The site on this glutaredoxin domain-containing protein, from Bacteria candidate phyla, posed a mixed chemical problem. Its helices and loops presented largely nonpolar side chains interspersed with polar groups, many of them in the backbone. A binder had to cover the former while replacing the hydrogen bonds that the latter would otherwise make with water.

The target sequence was: MPKVKRYLIYSTPACVYCRLLKQWLGKSGIAFEEVNVAADPIRGQEMIQRTGQMGVPVSIITFADGREEIVLGFNQAQLKDLLGLGT

The starting binder was a 124-residue nanobody: EVQLVESGGGVVQPGRSLRLSCAASGFTISDYIMHWVRQAPGKGLEWIGNIDSDGTTSYNPSLKSLVTISRDDSTNTLYLQMNSLRAEDTAIYYCAKVDITPGDEDTQKVSFYWGKGTLVTVSS

Predicted complex (target, then binder):
């Protein structure tokens, strides 16, 4: 099971799914970095250019083997599969 | 149509002050978070600061003592006051609008609108 090297979340303060995602990651023991795209137009434009997505939350997960995965919204089933959490 | 037009750039001597303007059309500037960003030659983009809809300002800590962001709601114009200009302040200065709307379910959708920029050159 590859270890997560970096978990990056693009978010906004009023975004409900952003808050739920962060709570879920915290309960799952996954450390993450956060970019508030309302306060950081440079990183917000980067999110759109990298992913083609305008909706937050967006997760970019980098694994120790160099693989990068992009998860849109708060998709628990996808995240559990990618992170190797419970079944 | 959303448009942002920066102006007020030019060549200025070190130590002088300069005020940049960003004329907005197609929206009411006081309804949105507005940002100033700059790009020095050969460098990446650098965030200067923003002004929120309630008038609250926030600044890049490295620039906080040198810049002031304000707006005039009657003219729909955003301003950047820069003081004690140095050669390292030479850059293209952009204003940016952040648009946040409801997305699908409990997500939010974000869009960024950028002006074309105005060049400031600080040179003796």
């Amino acid at each position: 099971m590859p270890k997560v090297k970096r978990y990056l979340i693009y978010s906004t303060p009023a975004c409900v799914y952003c808050r739920l995602l962060k709570q879920w990651l915290g309960k799952s023991g996954i450390a993450f970095e956060e970019v508030n795209v309302a306060a950081d137009p440079i990183r917000g434009q980067e999110m759109i250019q990298r992913t083609g997505q305008m909706g937050v939350p967006v997760s970019i997960i980098t694994f120790a083997d160099g693989r990068e995965e992009i998860v849109l919204g708060f998709n628990q089933a996808q995240l559990k599969d990618l992170l190797g959490l419970g079944t | 149509e959303v448009q942002l037009v920066e102006s007020g750039g030019g060549v200025v001597q070190p130590g002088r002050s300069l005020r940049l303007s960003c004329a907005a059309s197609g929206f009411t500037i006081s309804d949105y978070i507005m940002h100033w960003v700059r790009q020095a030659p050969g460098k990446g983009l650098e965030w200067i600061g923003n002004i929120d809809s309630d008038g609250t300002t926030s600044y890049n800590p490295s620039l906080k003592s040198l810049v002031t962001i304000s707006r005039d709601d009657s003219t729909n114009t955003l301003y950047l006051q820069m003081n004690s200009l140095r050669a390292e302040d030479t850059a293209i200065y952009y204003c940016a609008k952040v648009d946040i709307t409801p997305g699908d379910e409990d997500t939010q959708k974000v869009s960024f609108y950028w002006g074309k920029g105005t060049l400031v050159t600080v040179s003796s």

All structures and binding outcomes described here were computed, not measured. Residues are numbered sequentially along each chain, without an antibody numbering scheme.

In the starting model, the binder's CDR3 ran from target V16 and Y17, past the loop holding M54 and V56, to the helix bearing P41 and I48. CDR1 and framework residues added contacts around target A38, P41 and I42. Each design was compared with its parent sequence, the best one found up to that point.

## Design 1: K109I and F112Y

Together, K109I and F112Y were predicted to improve binding. Lysine had only grazed target M54 and G55, whereas isoleucine rested against M54, a suitably nonpolar partner. Tyrosine kept the ring's contacts with target P41, G44, Q45 and I48, and exchanged packing on target V37 for a hydrogen bond to its backbone. Binder T107 lost contact with target Y17. Either substitution could have supplied the gain, and both entered the parent sequence.

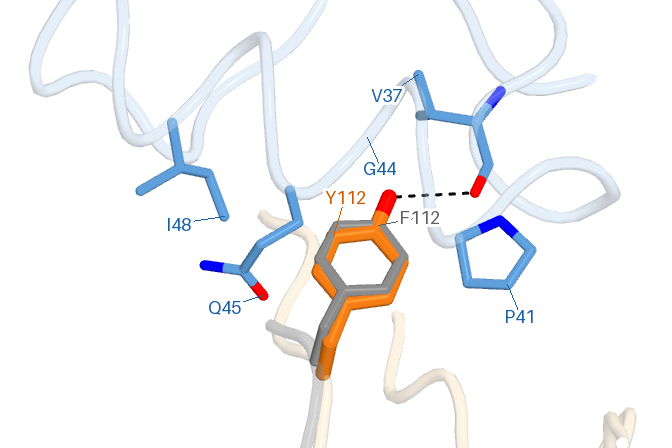
F112Y beside target V37, P41, G44, Q45 and I48, with the old side chain gray, the new one orange and target residues blue. Each close-up shows one of several predicted models, with close polar atoms joined by dashes; the discussion ignores those that don't recur across predictions.

## Design 2: V98Y

The V98Y design was predicted to bind worse and was discarded. Valine had lightly touched target V37, A38 and P41. Tyrosine packed against the first two, while binder I100 shifted from target A38 to T12. The larger ring may have gained its contacts at the expense of the surrounding fit.

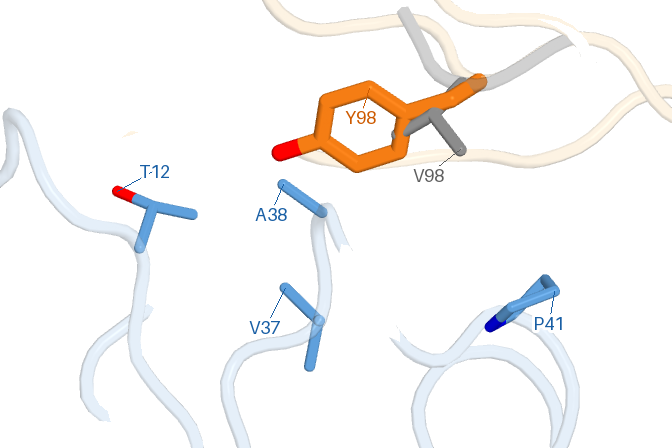
V98Y with target T12, V37, A38 and P41.

## Design 3: P102E

P102E left predicted binding essentially unchanged. Neither residue made a lasting contact with the target from this part of CDR3, so the added charge presumably faced solvent. Proline was retained.

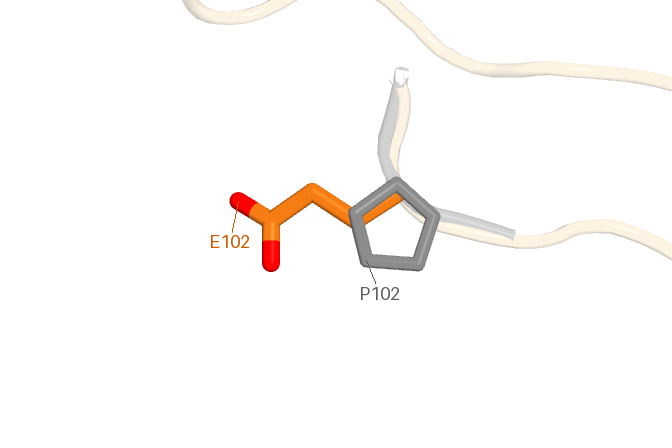
P102E, with no target residue near enough to be drawn.

## Design 4: D106P and Q108E

With D106P and Q108E, the nanobody was predicted to bind far more weakly, and neither was kept. Aspartate had packed against target V16 and Y17 and formed a backbone hydrogen bond with Y17; proline preserved only the Y17 packing. Binder T107 also lost target V56. Glutamate reproduced glutamine's contacts, which cast suspicion on the rigid proline, although this pair could not exclude a cost from the new charge.

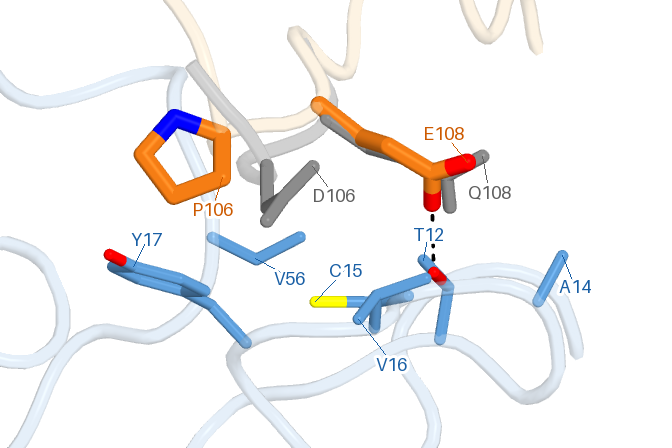
D106P and Q108E with target T12, A14, C15, V16, Y17 and V56.

## Design 5: D106G

The D106G design was predicted to bind more tightly and became the parent sequence. Glycine gave up aspartate's packing on target V16 and Y17, but its backbone hydrogen-bonded to the backbones of both, where the parent had reached only Y17. Removing the side chain plausibly let the main chains meet more comfortably.

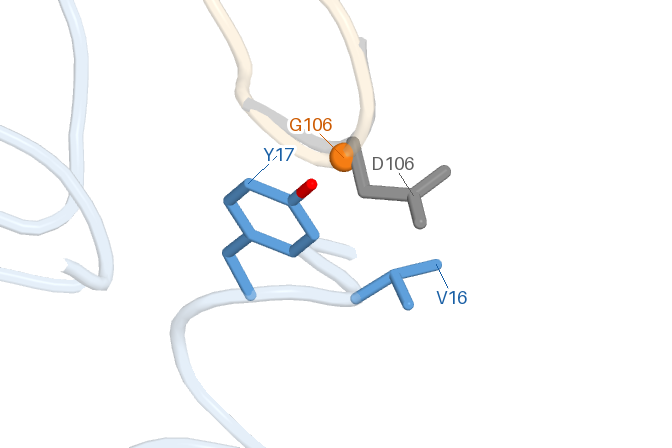
D106G next to target V16 and Y17.

## Design 6: V98S and Y112P

Combining V98S with Y112P was predicted to impair binding severely, and the pair was rejected. The binder could not be placed reliably, so no new contacts could be read. Losing tyrosine's helix packing and its hydrogen bond to target V37 was a plausible cause, but could not be separated from proline's backbone constraint or the effect of serine.

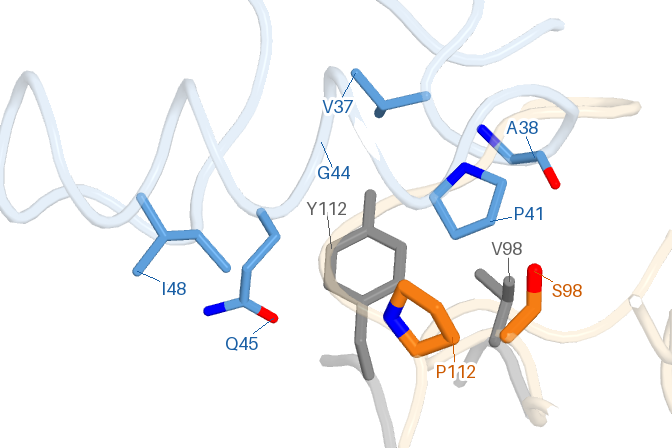
V98S and Y112P laid onto the parent's pose, with target V37, A38, P41, G44, Q45 and I48.

## Design 7: E105F and Q108E

The design carrying E105F and Q108E was predicted to bind about as well as the parent sequence, which stayed in place. Phenylalanine lay against target Y17 as glutamate had, and position 108 kept its partners. Binder T107 lost its contact with target V56 without an evident net cost.

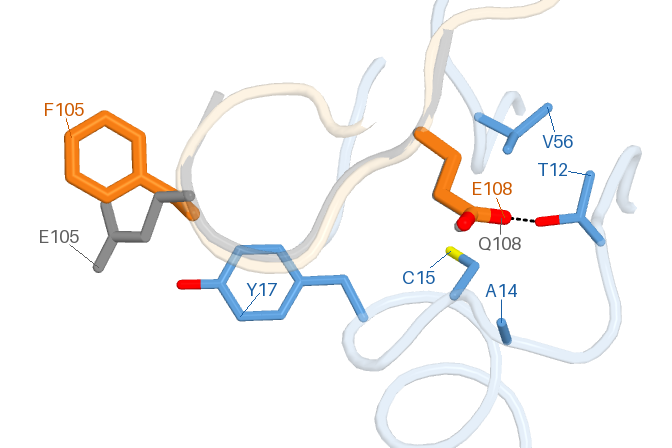
E105F and Q108E with target T12, A14, C15, Y17 and V56.

## Design 8: Q108E

Alone, Q108E made no appreciable difference to predicted binding and was not adopted. Both residues hydrogen-bonded to target T12, packed against A14 and C15, and paired backbones with V56. Their shared shape apparently mattered more than charge, further implicating proline in design 4.

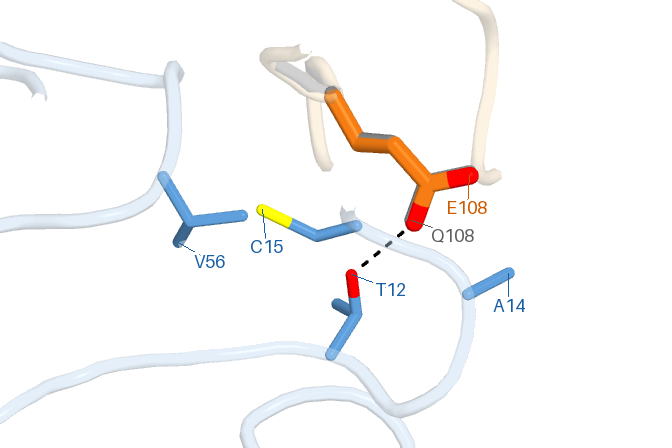
Q108E among target T12, A14, C15 and V56.

## Design 9: E105F

E105F by itself was predicted to neither improve nor impair binding. Either side chain leaned on target Y17, and an aromatic partner seemed to offer that ring no advantage. Glutamate remained.

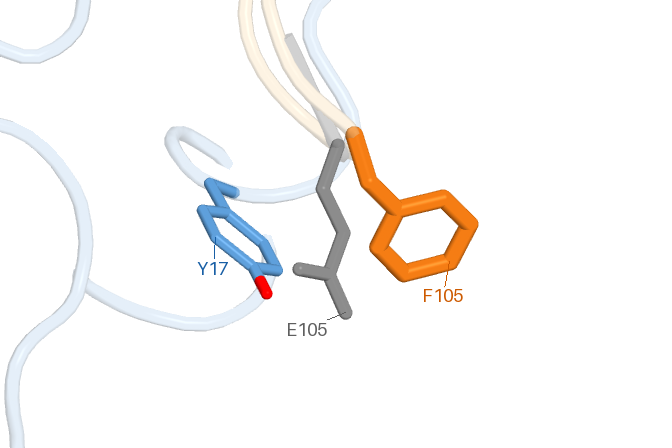
E105F beside target Y17.

## Design 10: I33A

The CDR1 substitution I33A was predicted to improve binding and was carried forward. Isoleucine had just brushed target A38, and alanine made no persistent contact. Binder V98, however, now packed against target A38 and P41, while binder H35 lost its hydrogen bond to the A38 backbone. The benefit was probably indirect, with the smaller residue letting its neighbors settle against the target.

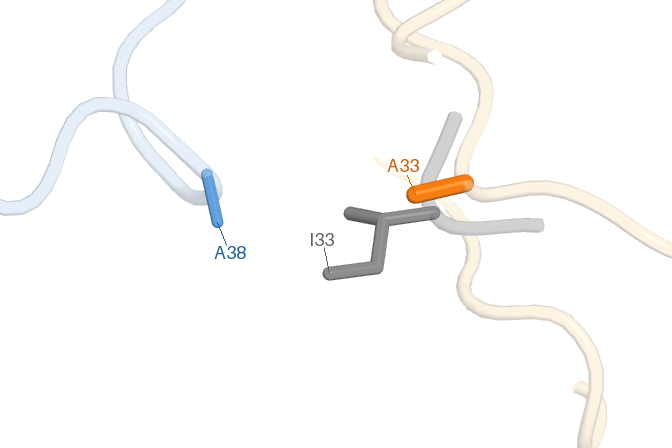
I33A near target A38.

## Design 11: T107V and V110I

T107V with V110I gave a design that was predicted to bind more weakly, so both were dropped. Position 107 exchanged target V56 for Y17 and G55. Isoleucine at 110 kept the contact with target V37 and the backbone bond to M54, and also reached T12 and V56. Binder W47 gained target P41, but binder V98 lost A38 and P41. Extra packing in one place may have disturbed it elsewhere.

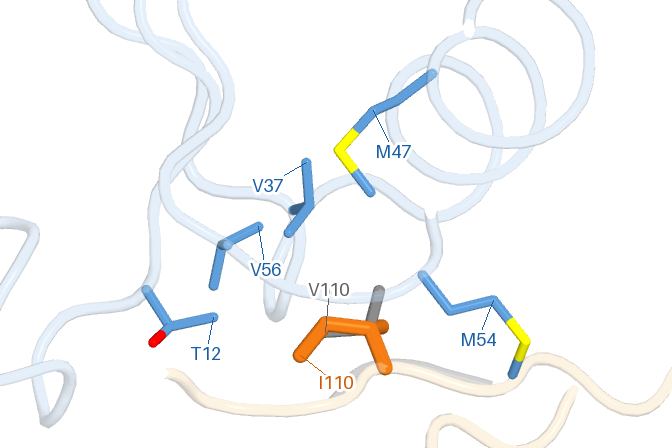
V110I with target T12, V37, M47, M54 and V56.

## Design 12: G106F

G106F was predicted to impair binding and was set aside. Phenylalanine packed against target V16 and Y17, but the backbone hydrogen bond to V16 disappeared, as did the contact between binder V98 and target P41. Added nonpolar surface apparently did not compensate for a poorer backbone approach.

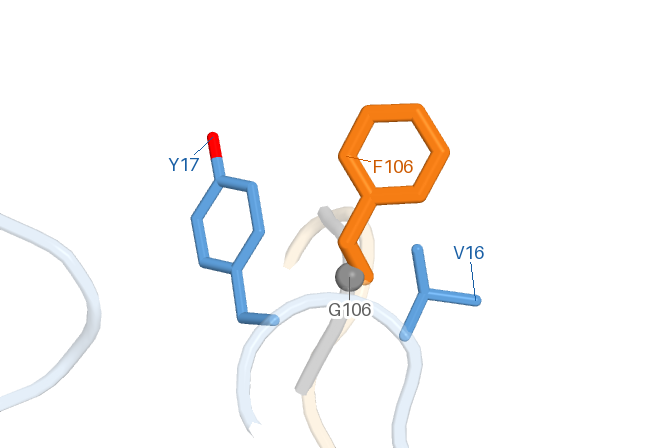
G106F against target V16 and Y17.

## Design 13: T107V

With T107V alone, predicted binding stayed about the same, and threonine was kept. Valine again traded target V56 for Y17 and G55. Binder E105 gained a backbone hydrogen bond to target Y17, and binder V98 lost target A38. This tolerance suggested that V110I, alone or in combination, had caused the decline in design 11.

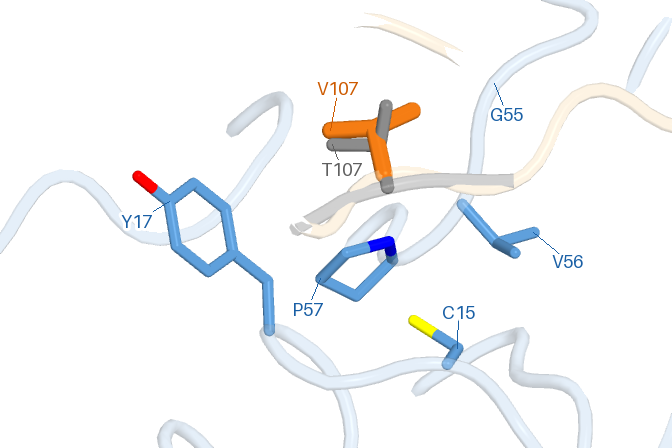
T107V with target C15, Y17, G55, V56 and P57.

## Design 14: G106P

The G106P design was predicted to bind far worse, and glycine stayed. Proline packed against target Y17 and retained the backbone bond to it, but lost the bond to V16. Phenylalanine had lost the same bond at less cost, so the contacts did not explain the size of the penalty. Proline's restricted backbone angles may have strained the loop.

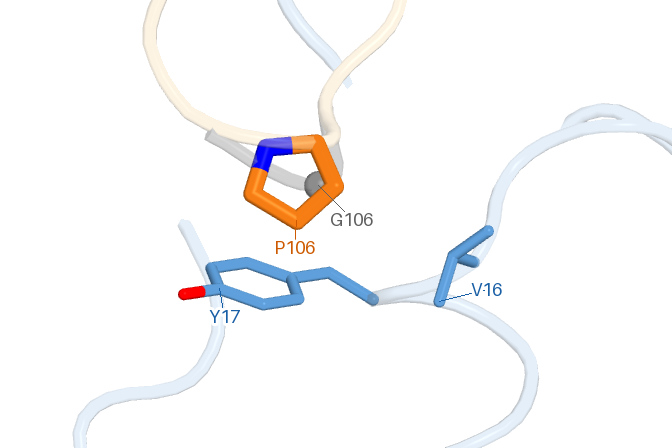
G106P beside target V16 and Y17.

## Design 15: Y112S

Y112S was predicted to impair binding greatly and was not retained. Tyrosine had covered target P41, G44 and I48 and hydrogen-bonded to the target's V37 backbone, whereas serine only skimmed P41, G44 and Q45. New contacts from binder A96 to target P41 and from binder V110 to target V56 did not compensate. A hydroxyl seemed of little use without the ring to extend its reach and cover the helix.

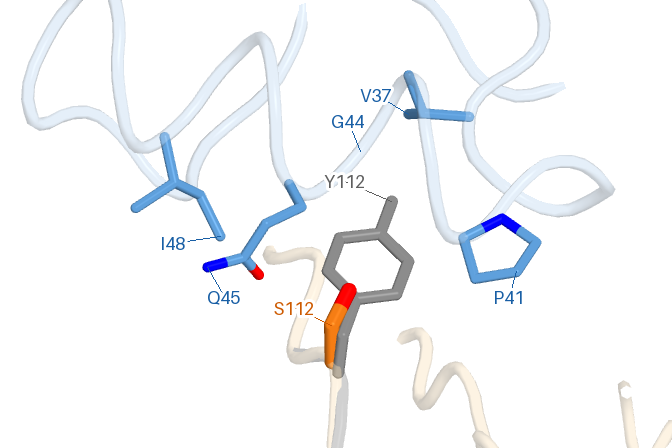
Y112S with target V37, P41, G44, Q45 and I48.

## Design 16: V98S and T107Y

The nanobody bearing V98S and T107Y was predicted to bind much more weakly, leaving the parent sequence unchanged. Serine scarcely reached target A38 and P41, where valine had packed, and tyrosine at 107 contacted target Y17 and P57 in place of V56. Binder W47 gained target P41, and binder E105 gained a backbone hydrogen bond to target Y17. Lost nonpolar packing at 98, added bulk at 107, or both could have been responsible.

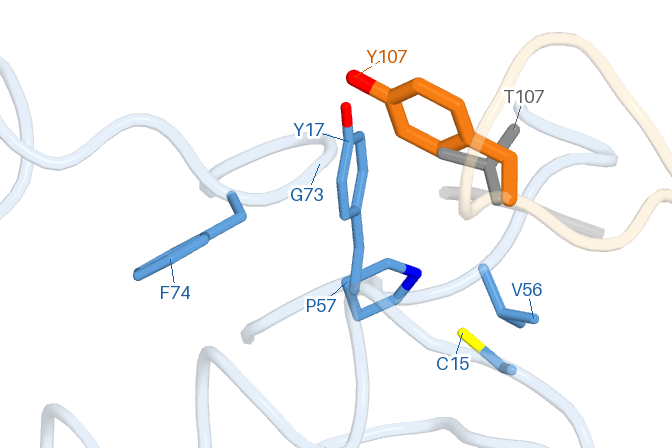
T107Y with target C15, Y17, V56, P57, G73 and F74.

## The resulting interface

The best design carried I33A, D106G, K109I and F112Y. It was predicted to bind far better than the starting nanobody, with a confidently modeled interface.

Its sequence was: EVQLVESGGGVVQPGRSLRLSCAASGFTISDYAMHWVRQAPGKGLEWIGNIDSDGTTSYNPSLKSLVTISRDDSTNTLYLQMNSLRAEDTAIYYCAKVDITPGDEGTQIVSYYWGKGTLVTVSS

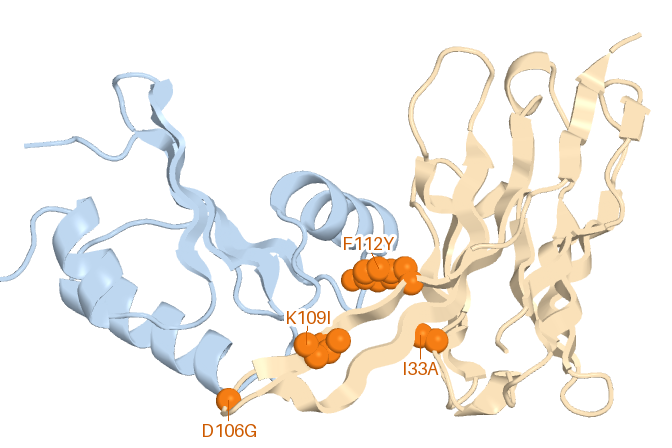
The whole final complex, with the target pale blue, the binder pale orange and side chains that differ from the start as orange spheres.

The predictions favored a CDR3 that paired its backbone with the target's, through binder G106 to V16 and Y17, Q108 to V56, and V110 to M54. Glycine was the best residue tried at 106, and either glutamine or glutamate served at 108. They also favored an aromatic ring at 112 against the target's P41 helix, with tyrosine there and isoleucine at 109 preferred as a pair. Valine at 98 and a small residue at 33 suited the surface around target A38, while binder H35, V37, L45 and W114 completed the helix contacts but were never varied.

Binder positions 102, 105 and 107 tolerated glutamate, phenylalanine and valine, respectively, without predicted gain. The predictions most strongly disfavored proline at 106 and loss of the ring at 112. They also argued against added bulk at 98, 106 and probably 110, even where it created new contacts. Serine at 98 and tyrosine at 107 remained suspect, although neither was tested alone.